The starting design is a 75-residue helical minibinder, and the modelling finds no settled way for it to sit on its target. That target is a type IV restriction endonuclease Mrr domain-containing protein from environmental samples, possibly just one domain of it.

Target sequence: MKNNELGDWGEKQTHRVLKKNGFDAYRSPGSRGPADIPAFKDEDKKWMVQVKARNNDDGILLNRNEIIKLVNHASKYGCTAVVAKLLPHTEQILNDRSNQRDPNDSGRIINNLGNYIGDDVGNGFLLTFYDIENNQRLEP

Starting binder sequence: MSLEEAFEEVLEEFRRELRRRRRAGRAPDEDLERATRRKIERIYFKQAKGDEEKLEEGLPLAERFLAEVERERRQ

Predicted structure:
């Protein structure tokens, strides 16, 4: 997928997955802030999501300034600063035989302990969510 | 309906239920406060629909109503 198409597609997939999981989520088409998708589910899942999608390499996706801006913005509204990563890792993840598709939702990938890894969003892309402040994987 | 009017409706619903529980001699109303807070937050985020300017404009109003809910529960 071309780089200029990937960002928009990635936001659409992230938005879809958030809504599937019960979030009230809105893409910010005229966003003036650092969040691409404000998303609210409950007291513990109030997320300001920034979407980062890349065709290859999972190197540094946000620089220090971007992290600070997202964190400060999320804090202002009592939300968690979240990065949604879309990387072409679905095949790689499923090649690990300890990982499998969730039998109740084949888009979800889980490990051998039943723990959430990410969502297969198509085109070989795996979607994962991270609390950027605590560097911790989140389940939507 | 304006954002303020929507919040006023939620607050009045909270007041009715708070009075009803107190007449019944019920324990502290933290669950009612929590549910009311969720309604206010949901209205606030939904009205903004991802628009940063609307989030910023509505924040002081949302904070005011959340503070009032807490204050009245503690009375």
């Amino acid at each position: 997928m071309k780089n200029n198409e990937l960002g928009d597609w990635g936001e659409k997939q992230t938005h879809r997955v958030l809504k599937k999981n019960g979030f009230d989520a809105y893409r910010s088409p005229g966003s003036r802030g650092p969040a691409d998708i404000p998303a609210f589910k409950d007291e513990d899942k109030k997320w300001m999501v920034q979407v980062k999608a890349r065709n290859n390499d999972d190197g540094i996706l946000l620089n220090r300034n971007e992290i600070i801006k997202l964190v400060n913005h999320a804090s202002k509204y009592g939300c968690t600063a979240v990065v949604a990563k879309l990387l072409p890792h679905t095949e790689q993840i499923l090649n690990d035989r300890s990982n499998q598709r969730d039998p109740n939702d084949s888009g979800r990938i889980i490990n051998n302990l039943g723990n959430y890894i990410g969502d297969d969003v198509g085109n070989g892309f795996l979607l994962t969510f991270y609390d950027i402040e605590n560097n911790q994987r989140l389940e939507p | 309906m304006s954002l303020e009017e929507a919040f006023e409706e939620v607050l009045e619903e909270f007041r009715r239920e708070l009075r009803r529980r107190r007449r019944a001699g019920r324990a502290p109303d933290e669950d009612l406060e929590r549910a009311t807070r969720r309604k206010i937050e949901r209205i606030y985020f939904k009205q903004a629909k991802g628009d940063e300017e609307k989030l910023e404009e509505g924040l002081p109003l949302a904070e005011r109503f959340l503070a009032e809910v807490e204050r009245e529960r503690r009375q």

Nothing here was measured: all structures and effects on binding are computational predictions. Each mutant is made from, and compared with, the best design so far, called the template. Substitutions always refer to the binder.

## Mutant 1: F45L

What happens when F45L puts a smaller hydrophobic side chain in the binder's second helix?

Prediction: The substitution is deleterious. Leucine gives up the flat aromatic ring of phenylalanine, but neither design has a reliable placement on the target, so no particular contact can be blamed. The starting design remains the template.

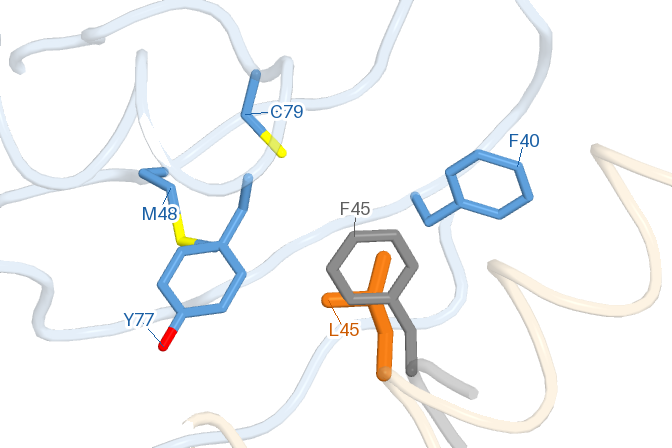
F45L near target Phe40, Met48, Tyr77 and Cys79, with the old side chain in gray, the new one in orange and target residues in blue. Throughout, dashed lines are the polar contacts of just the one model drawn; only those that persist from model to model count as bonds in the text.

## Mutant 2: Y44M and L55M

How does the binder fare with Y44M in its second helix and L55M in its third?

Prediction: The pair is deleterious and is dropped. Flexible methionines replace an aromatic and a branched side chain. The binding mode stays uncertain, and the two effects cannot be separated.

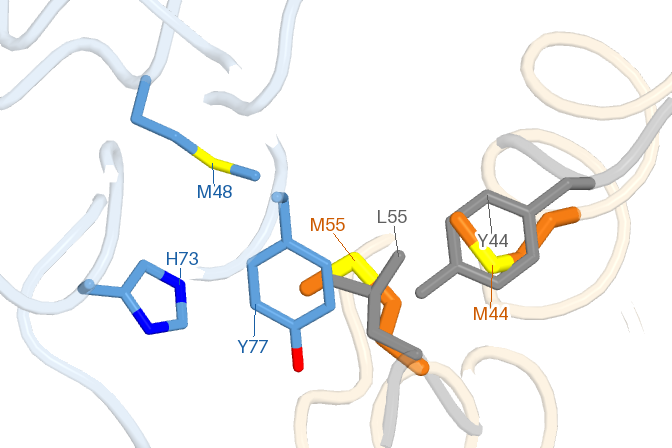
Y44M and L55M with target Met48, His73 and Tyr77.

## Mutant 3: Y44F and E52V

What comes of combining Y44F with E52V, in the second and third helices?

Prediction: This combination is deleterious. It removes a hydroxyl at position 44 and a negative charge at 52, but with no dependable pose before or after, contacts cannot say which matters. The template is unchanged.

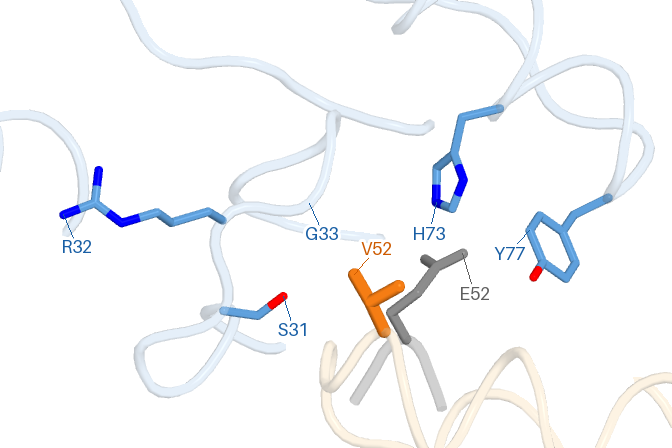
E52V with target Arg32, Gly33, His73 and Tyr77.

## Mutant 4: L55F

Does an aromatic ring, introduced by L55F, suit the third helix?

Prediction: The effect is deleterious, so Leu55 stays. Phenylalanine is bulkier than leucine, although the unresolved binding mode leaves it unclear whether size is the problem.

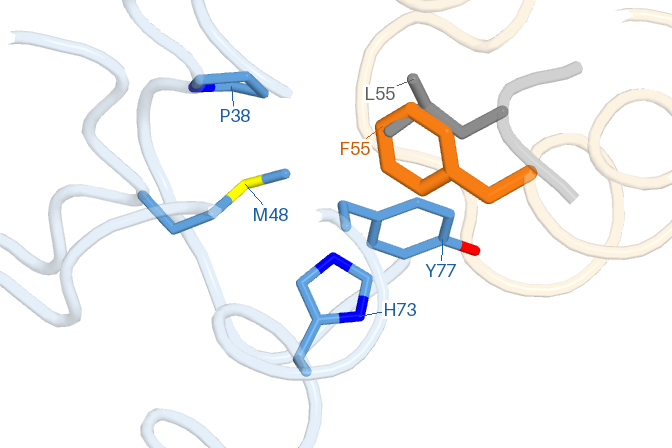
L55F with target Pro38, Met48, His73 and Tyr77.

## Mutant 5: K46R

K46R exchanges one positive side chain for another in the second helix. Does it matter?

Prediction: It is beneficial. The Lys46 design has no settled position, whereas the mutant does, with Arg46 lying against Asp24 in a target loop and forming a salt bridge to it. Arginine's broad guanidinium group can meet a carboxylate with several hydrogen-bond donors, which may help fix the orientation. This mutant becomes the template.

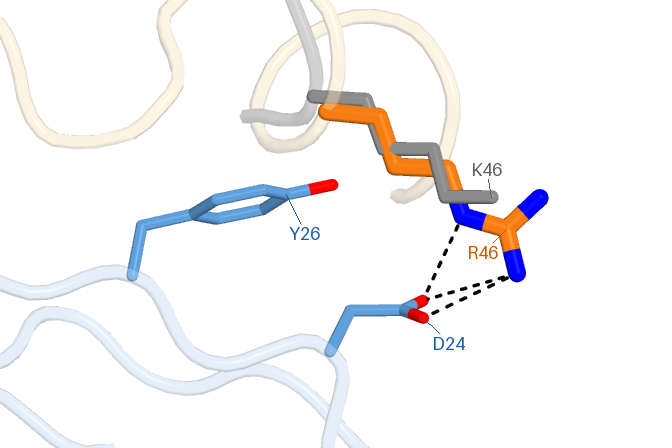
K46R with target Asp24 and Tyr26.

## Mutant 6: K49R

What does the same exchange do as K49R, in the loop between the second and third helices?

Prediction: Here it is deleterious, and Lys49 is kept. The lysine rests on target Tyr26, while the arginine mutant cannot be placed reliably. Since the charge is preserved, the shape of the side chain may be what counts beside this ring.

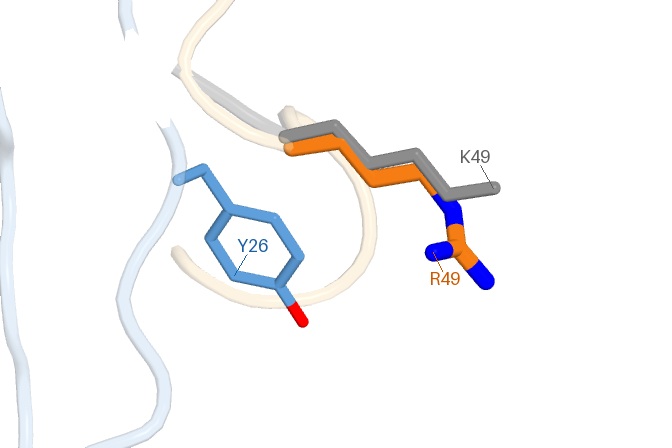
K49R with target Tyr26.

## Mutant 7: F45L

How does F45L behave in a template that carries Arg46?

Prediction: It is strongly deleterious and is discarded. Binder Phe45 lies against target Phe40, on a strand, and Cys79, in a loop. With leucine the pose becomes uncertain, suggesting that a smaller, branched side chain covers this nonpolar patch poorly.

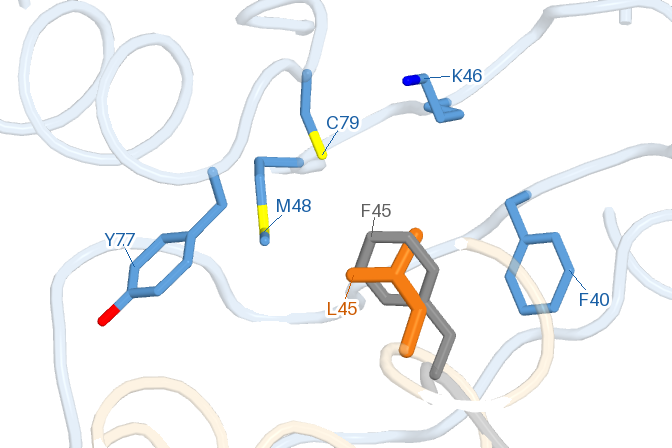
F45L with target Phe40, Lys46, Met48, Tyr77 and Cys79.

## Mutant 8: E41F

E41F turns an acidic residue of the second helix into an aromatic one. What follows?

Prediction: The change is beneficial. Binder Glu41 touches target Phe40 and makes a salt bridge with target Lys46. Phenylalanine forfeits that bridge but packs against both residues, and covering an aromatic ring and lysine's hydrocarbon stem plausibly outweighs an exposed charge pair.

Other contacts shift too. Binder Phe45 reaches target Pro38, while binder Glu52 and Glu56 meet target Tyr77 and Lys76, respectively. Binder Arg34 leaves target Glu43, binder Leu59 leaves Lys76, and binder Gly50 loses its backbone hydrogen bond to target Ser28. Phe41 joins the template.

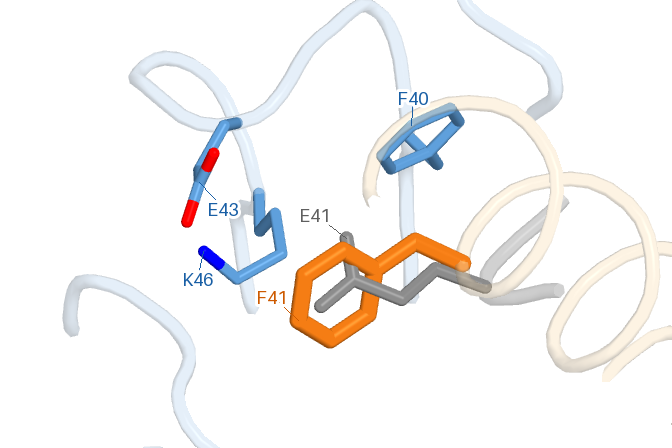
E41F with target Phe40, Glu43 and Lys46.

## Mutant 9: R38F

What if R38F places another phenylalanine one helical turn earlier?

Prediction: The result is strongly deleterious, and Arg38 stays. The arginine leans on target Phe40, and replacing it leaves no trustworthy pose. Target Asp42 and Glu43 are nearby, so this spot may favor a flexible, positive side chain over a rigid, neutral ring.

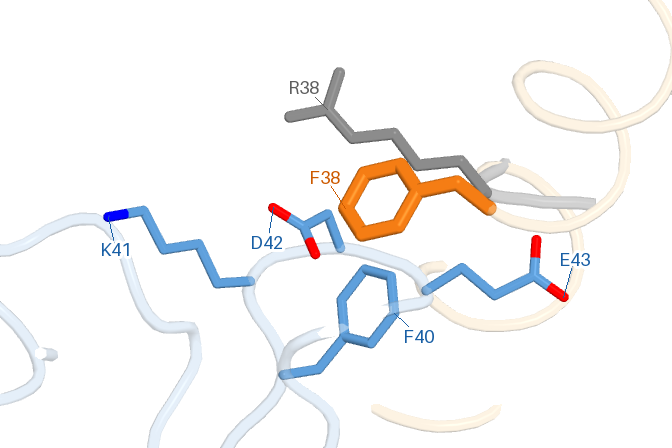
R38F, with the mutant laid onto the template's pose, beside target Phe40, Lys41, Asp42 and Glu43.

## Mutant 10: F45L

With phenylalanine now at position 41, what is the effect of F45L?

Prediction: It is strongly deleterious. Binder Phe45 spans target Pro38, Phe40 and Cys79, and the leucine mutant has no clear binding mode. The ring at 41 apparently cannot stand in for the one at 45, so the template keeps both.

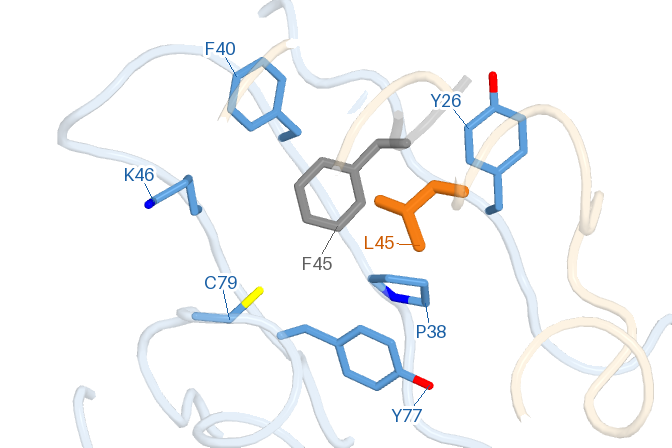
F45L with target Tyr26, Pro38, Phe40, Tyr77 and Cys79.

## Mutant 11: E63R

E63R reverses a charge in the third helix. How does the design respond?

Prediction: The reversal is beneficial and is carried forward. Binder Glu63 has no lasting contact with the target, but Arg63 donates a hydrogen bond to the backbone of Lys76, in a target helix. Glutamate cannot donate to a backbone carbonyl, which may explain why arginine is preferred even beside a lysine.

Meanwhile, binder Phe45 adds target Ala39, Gly50 recovers its backbone bond to target Ser28, and Leu59 returns to target Lys76. Binder Glu56 stops packing on that lysine, and Glu52 loses its packing and hydrogen bond with target Tyr77.

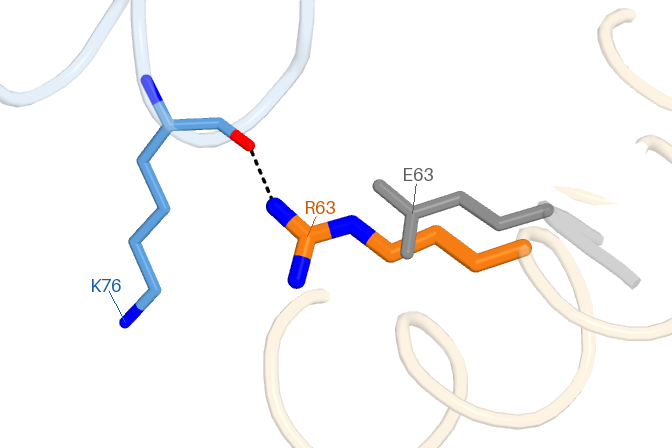
E63R with target Lys76.

## Mutant 12: R38F

How does R38F fare once Arg63 is present?

Prediction: It proves strongly deleterious and is not kept. Binder Arg38 only grazes target Phe40, Lys41, Asp42 and Glu43 in this template, yet the mutant loses its defined placement. Such light contacts hardly explain the penalty, though longer-range attraction to the acidic residues could contribute.

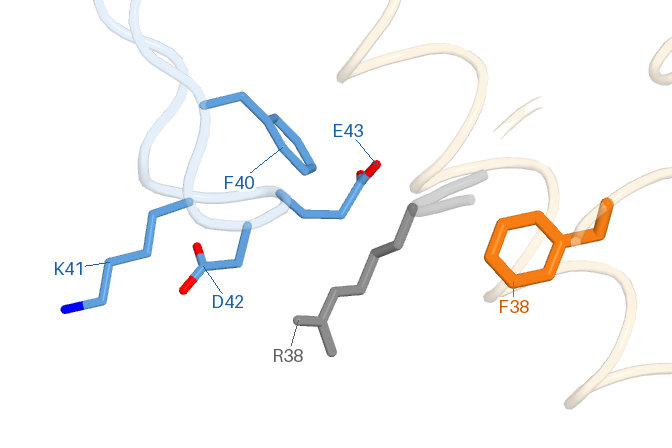
R38F, with the mutant superimposed on the template's pose, beside target Phe40, Lys41, Asp42 and Glu43.

## Mutant 13: F45L

And what does F45L do in the Arg63 template?

Prediction: Once more it is strongly deleterious. Binder Phe45 covers target Pro38, Ala39, Phe40 and Cys79, and leucine leaves the complex ill defined. The same direction of effect across templates suggests that this patch needs the ring's breadth as well as its hydrophobicity. Phe45 is retained.

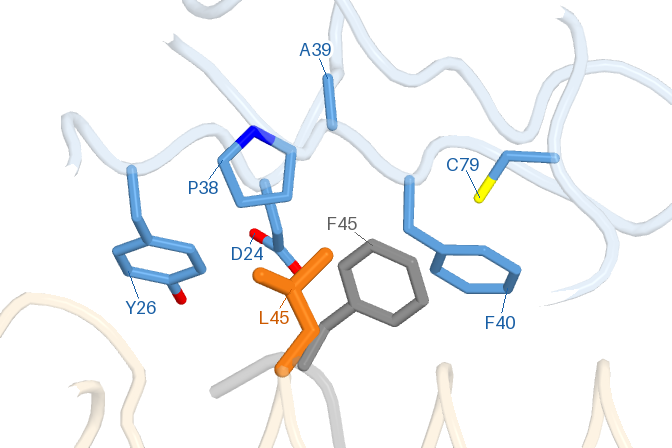
F45L with target Pro38, Ala39, Phe40 and Cys79.

## Mutant 14: R42Y and E52T

What happens when R42Y and E52T neutralize a charge in each of the second and third helices?

Prediction: Together they are strongly deleterious, and the template stands. Binder Arg42 forms a salt bridge with target Asp24 and rests on Phe40, while binder Glu52 only brushes target His73 and Tyr77. The mutant has no convincing pose. Tyrosine cannot make the salt bridge, which is a plausible cause, but neither substitution is tested alone.

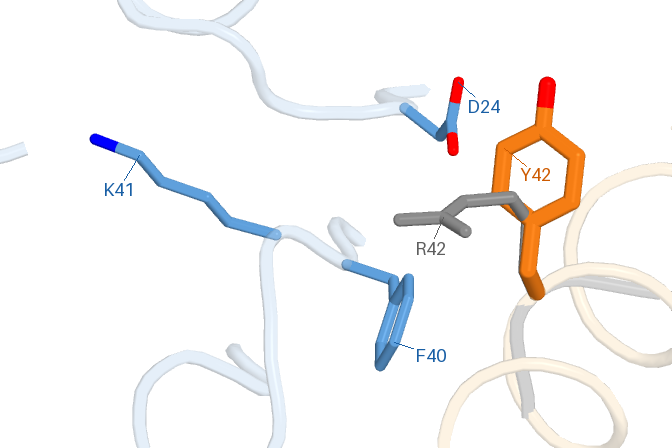
R42Y, with the mutant laid onto the template's pose, beside target Asp24, Phe40 and Lys41.

## Mutant 15: Y44L

How does Y44L, an aromatic-to-aliphatic change in the second helix, affect the design?

Prediction: Its effect is strongly deleterious, so Tyr44 remains. That tyrosine sits against target Tyr77, and with leucine the binder's position becomes doubtful. The shorter side chain may fail to reach the target ring, or may support the binder's own helices less well.

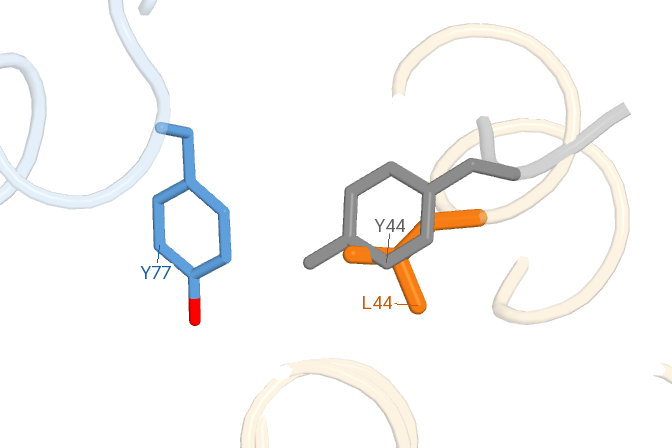
Y44L with target Tyr77.

## Mutant 16: F41W and E52H

What is the outcome of F41W in the second helix together with E52H at the start of the third?

Prediction: The pair is beneficial and enters the template. Binder Trp41 keeps the partners of Phe41, namely target Phe40, Glu43 and Lys46, but offers them a larger ring. Where Glu52 merely skims target His73 and Tyr77, His52 nestles against target Gly33, Ala35 and His73, hydrogen bonding to His73 and to the Ala35 backbone. Binder Phe45 also gains contact with target Lys46.

Histidine's compact ring can both donate and accept hydrogen bonds, which seems to suit this spot between loop and helix. Because the substitutions arrive together, however, neither can claim the gain alone.

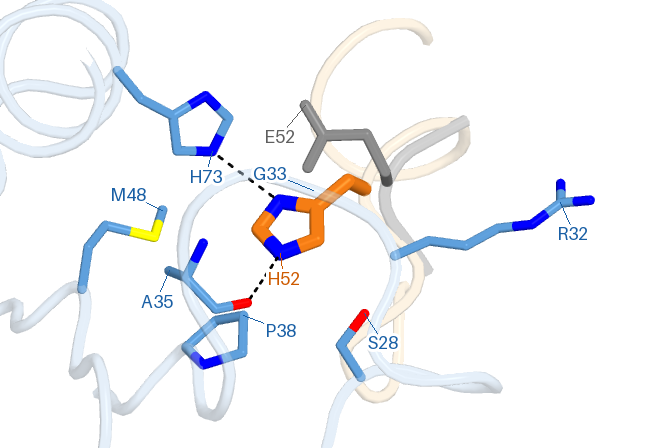
E52H with target Gly33, Ala35, Pro38 and His73.

## What the target wants

Mutant 16 is the best design overall, carrying E41W, K46R, E52H and E63R. It is predicted to be far better than the starting design, and its modelled interface is well defined.

Final binder sequence: MSLEEAFEEVLEEFRRELRRRRRAGRAPDEDLERATRRKIWRIYFRQAKGDHEKLEEGLPLARRFLAEVERERRQ

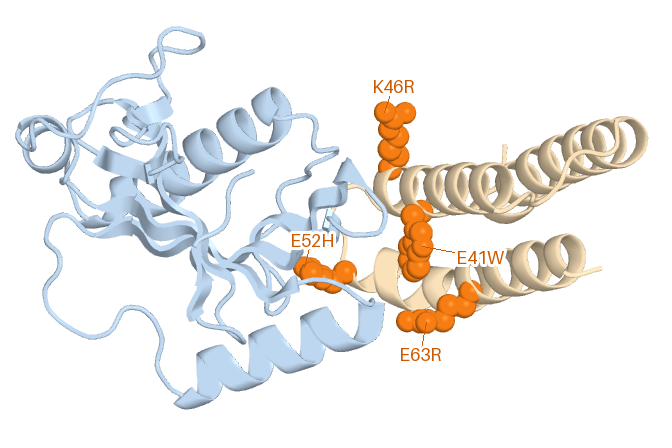
The whole final complex, with the target in pale blue, the binder in pale orange and the side chains that differ from the start as orange spheres.

The predictions favor an aromatic center on the binder's second helix, with Trp41 and Phe45 covering the target's strands around Pro38, Phe40 and Lys46. Positive side chains surround it. Binder Arg42 and Arg46 pair with target Asp24, Arg37 with target Glu43, and Arg38 with target Asp42 while also hydrogen bonding to the target's Lys41 backbone.

In the binder's loop, Lys49, Gly50 and Asp51 meet target Tyr26, Ser28 and Pro29, respectively. Along the third helix, the models favor nonpolar Leu55 and Leu59 against target Tyr77, a salt bridge from Glu56 to target Lys76, and a long hydrogen-bond donor at 63 for that lysine's backbone. Histidine at 52 fits beside target Ala35 and His73, though its support comes from a double mutant. Binder positions 37, 50, 51, 56 and 59 are never varied, so their roles rest on modelled contacts alone.

The predictions argue most strongly against leucine in place of Phe45 or Tyr44, phenylalanine in place of Arg38, and R42Y combined with E52T. They also disfavor K49R and, in the starting design, L55F. Neither aromatic rings nor arginines help everywhere: each is favored only where the facing target surface appears to match its shape and chemistry.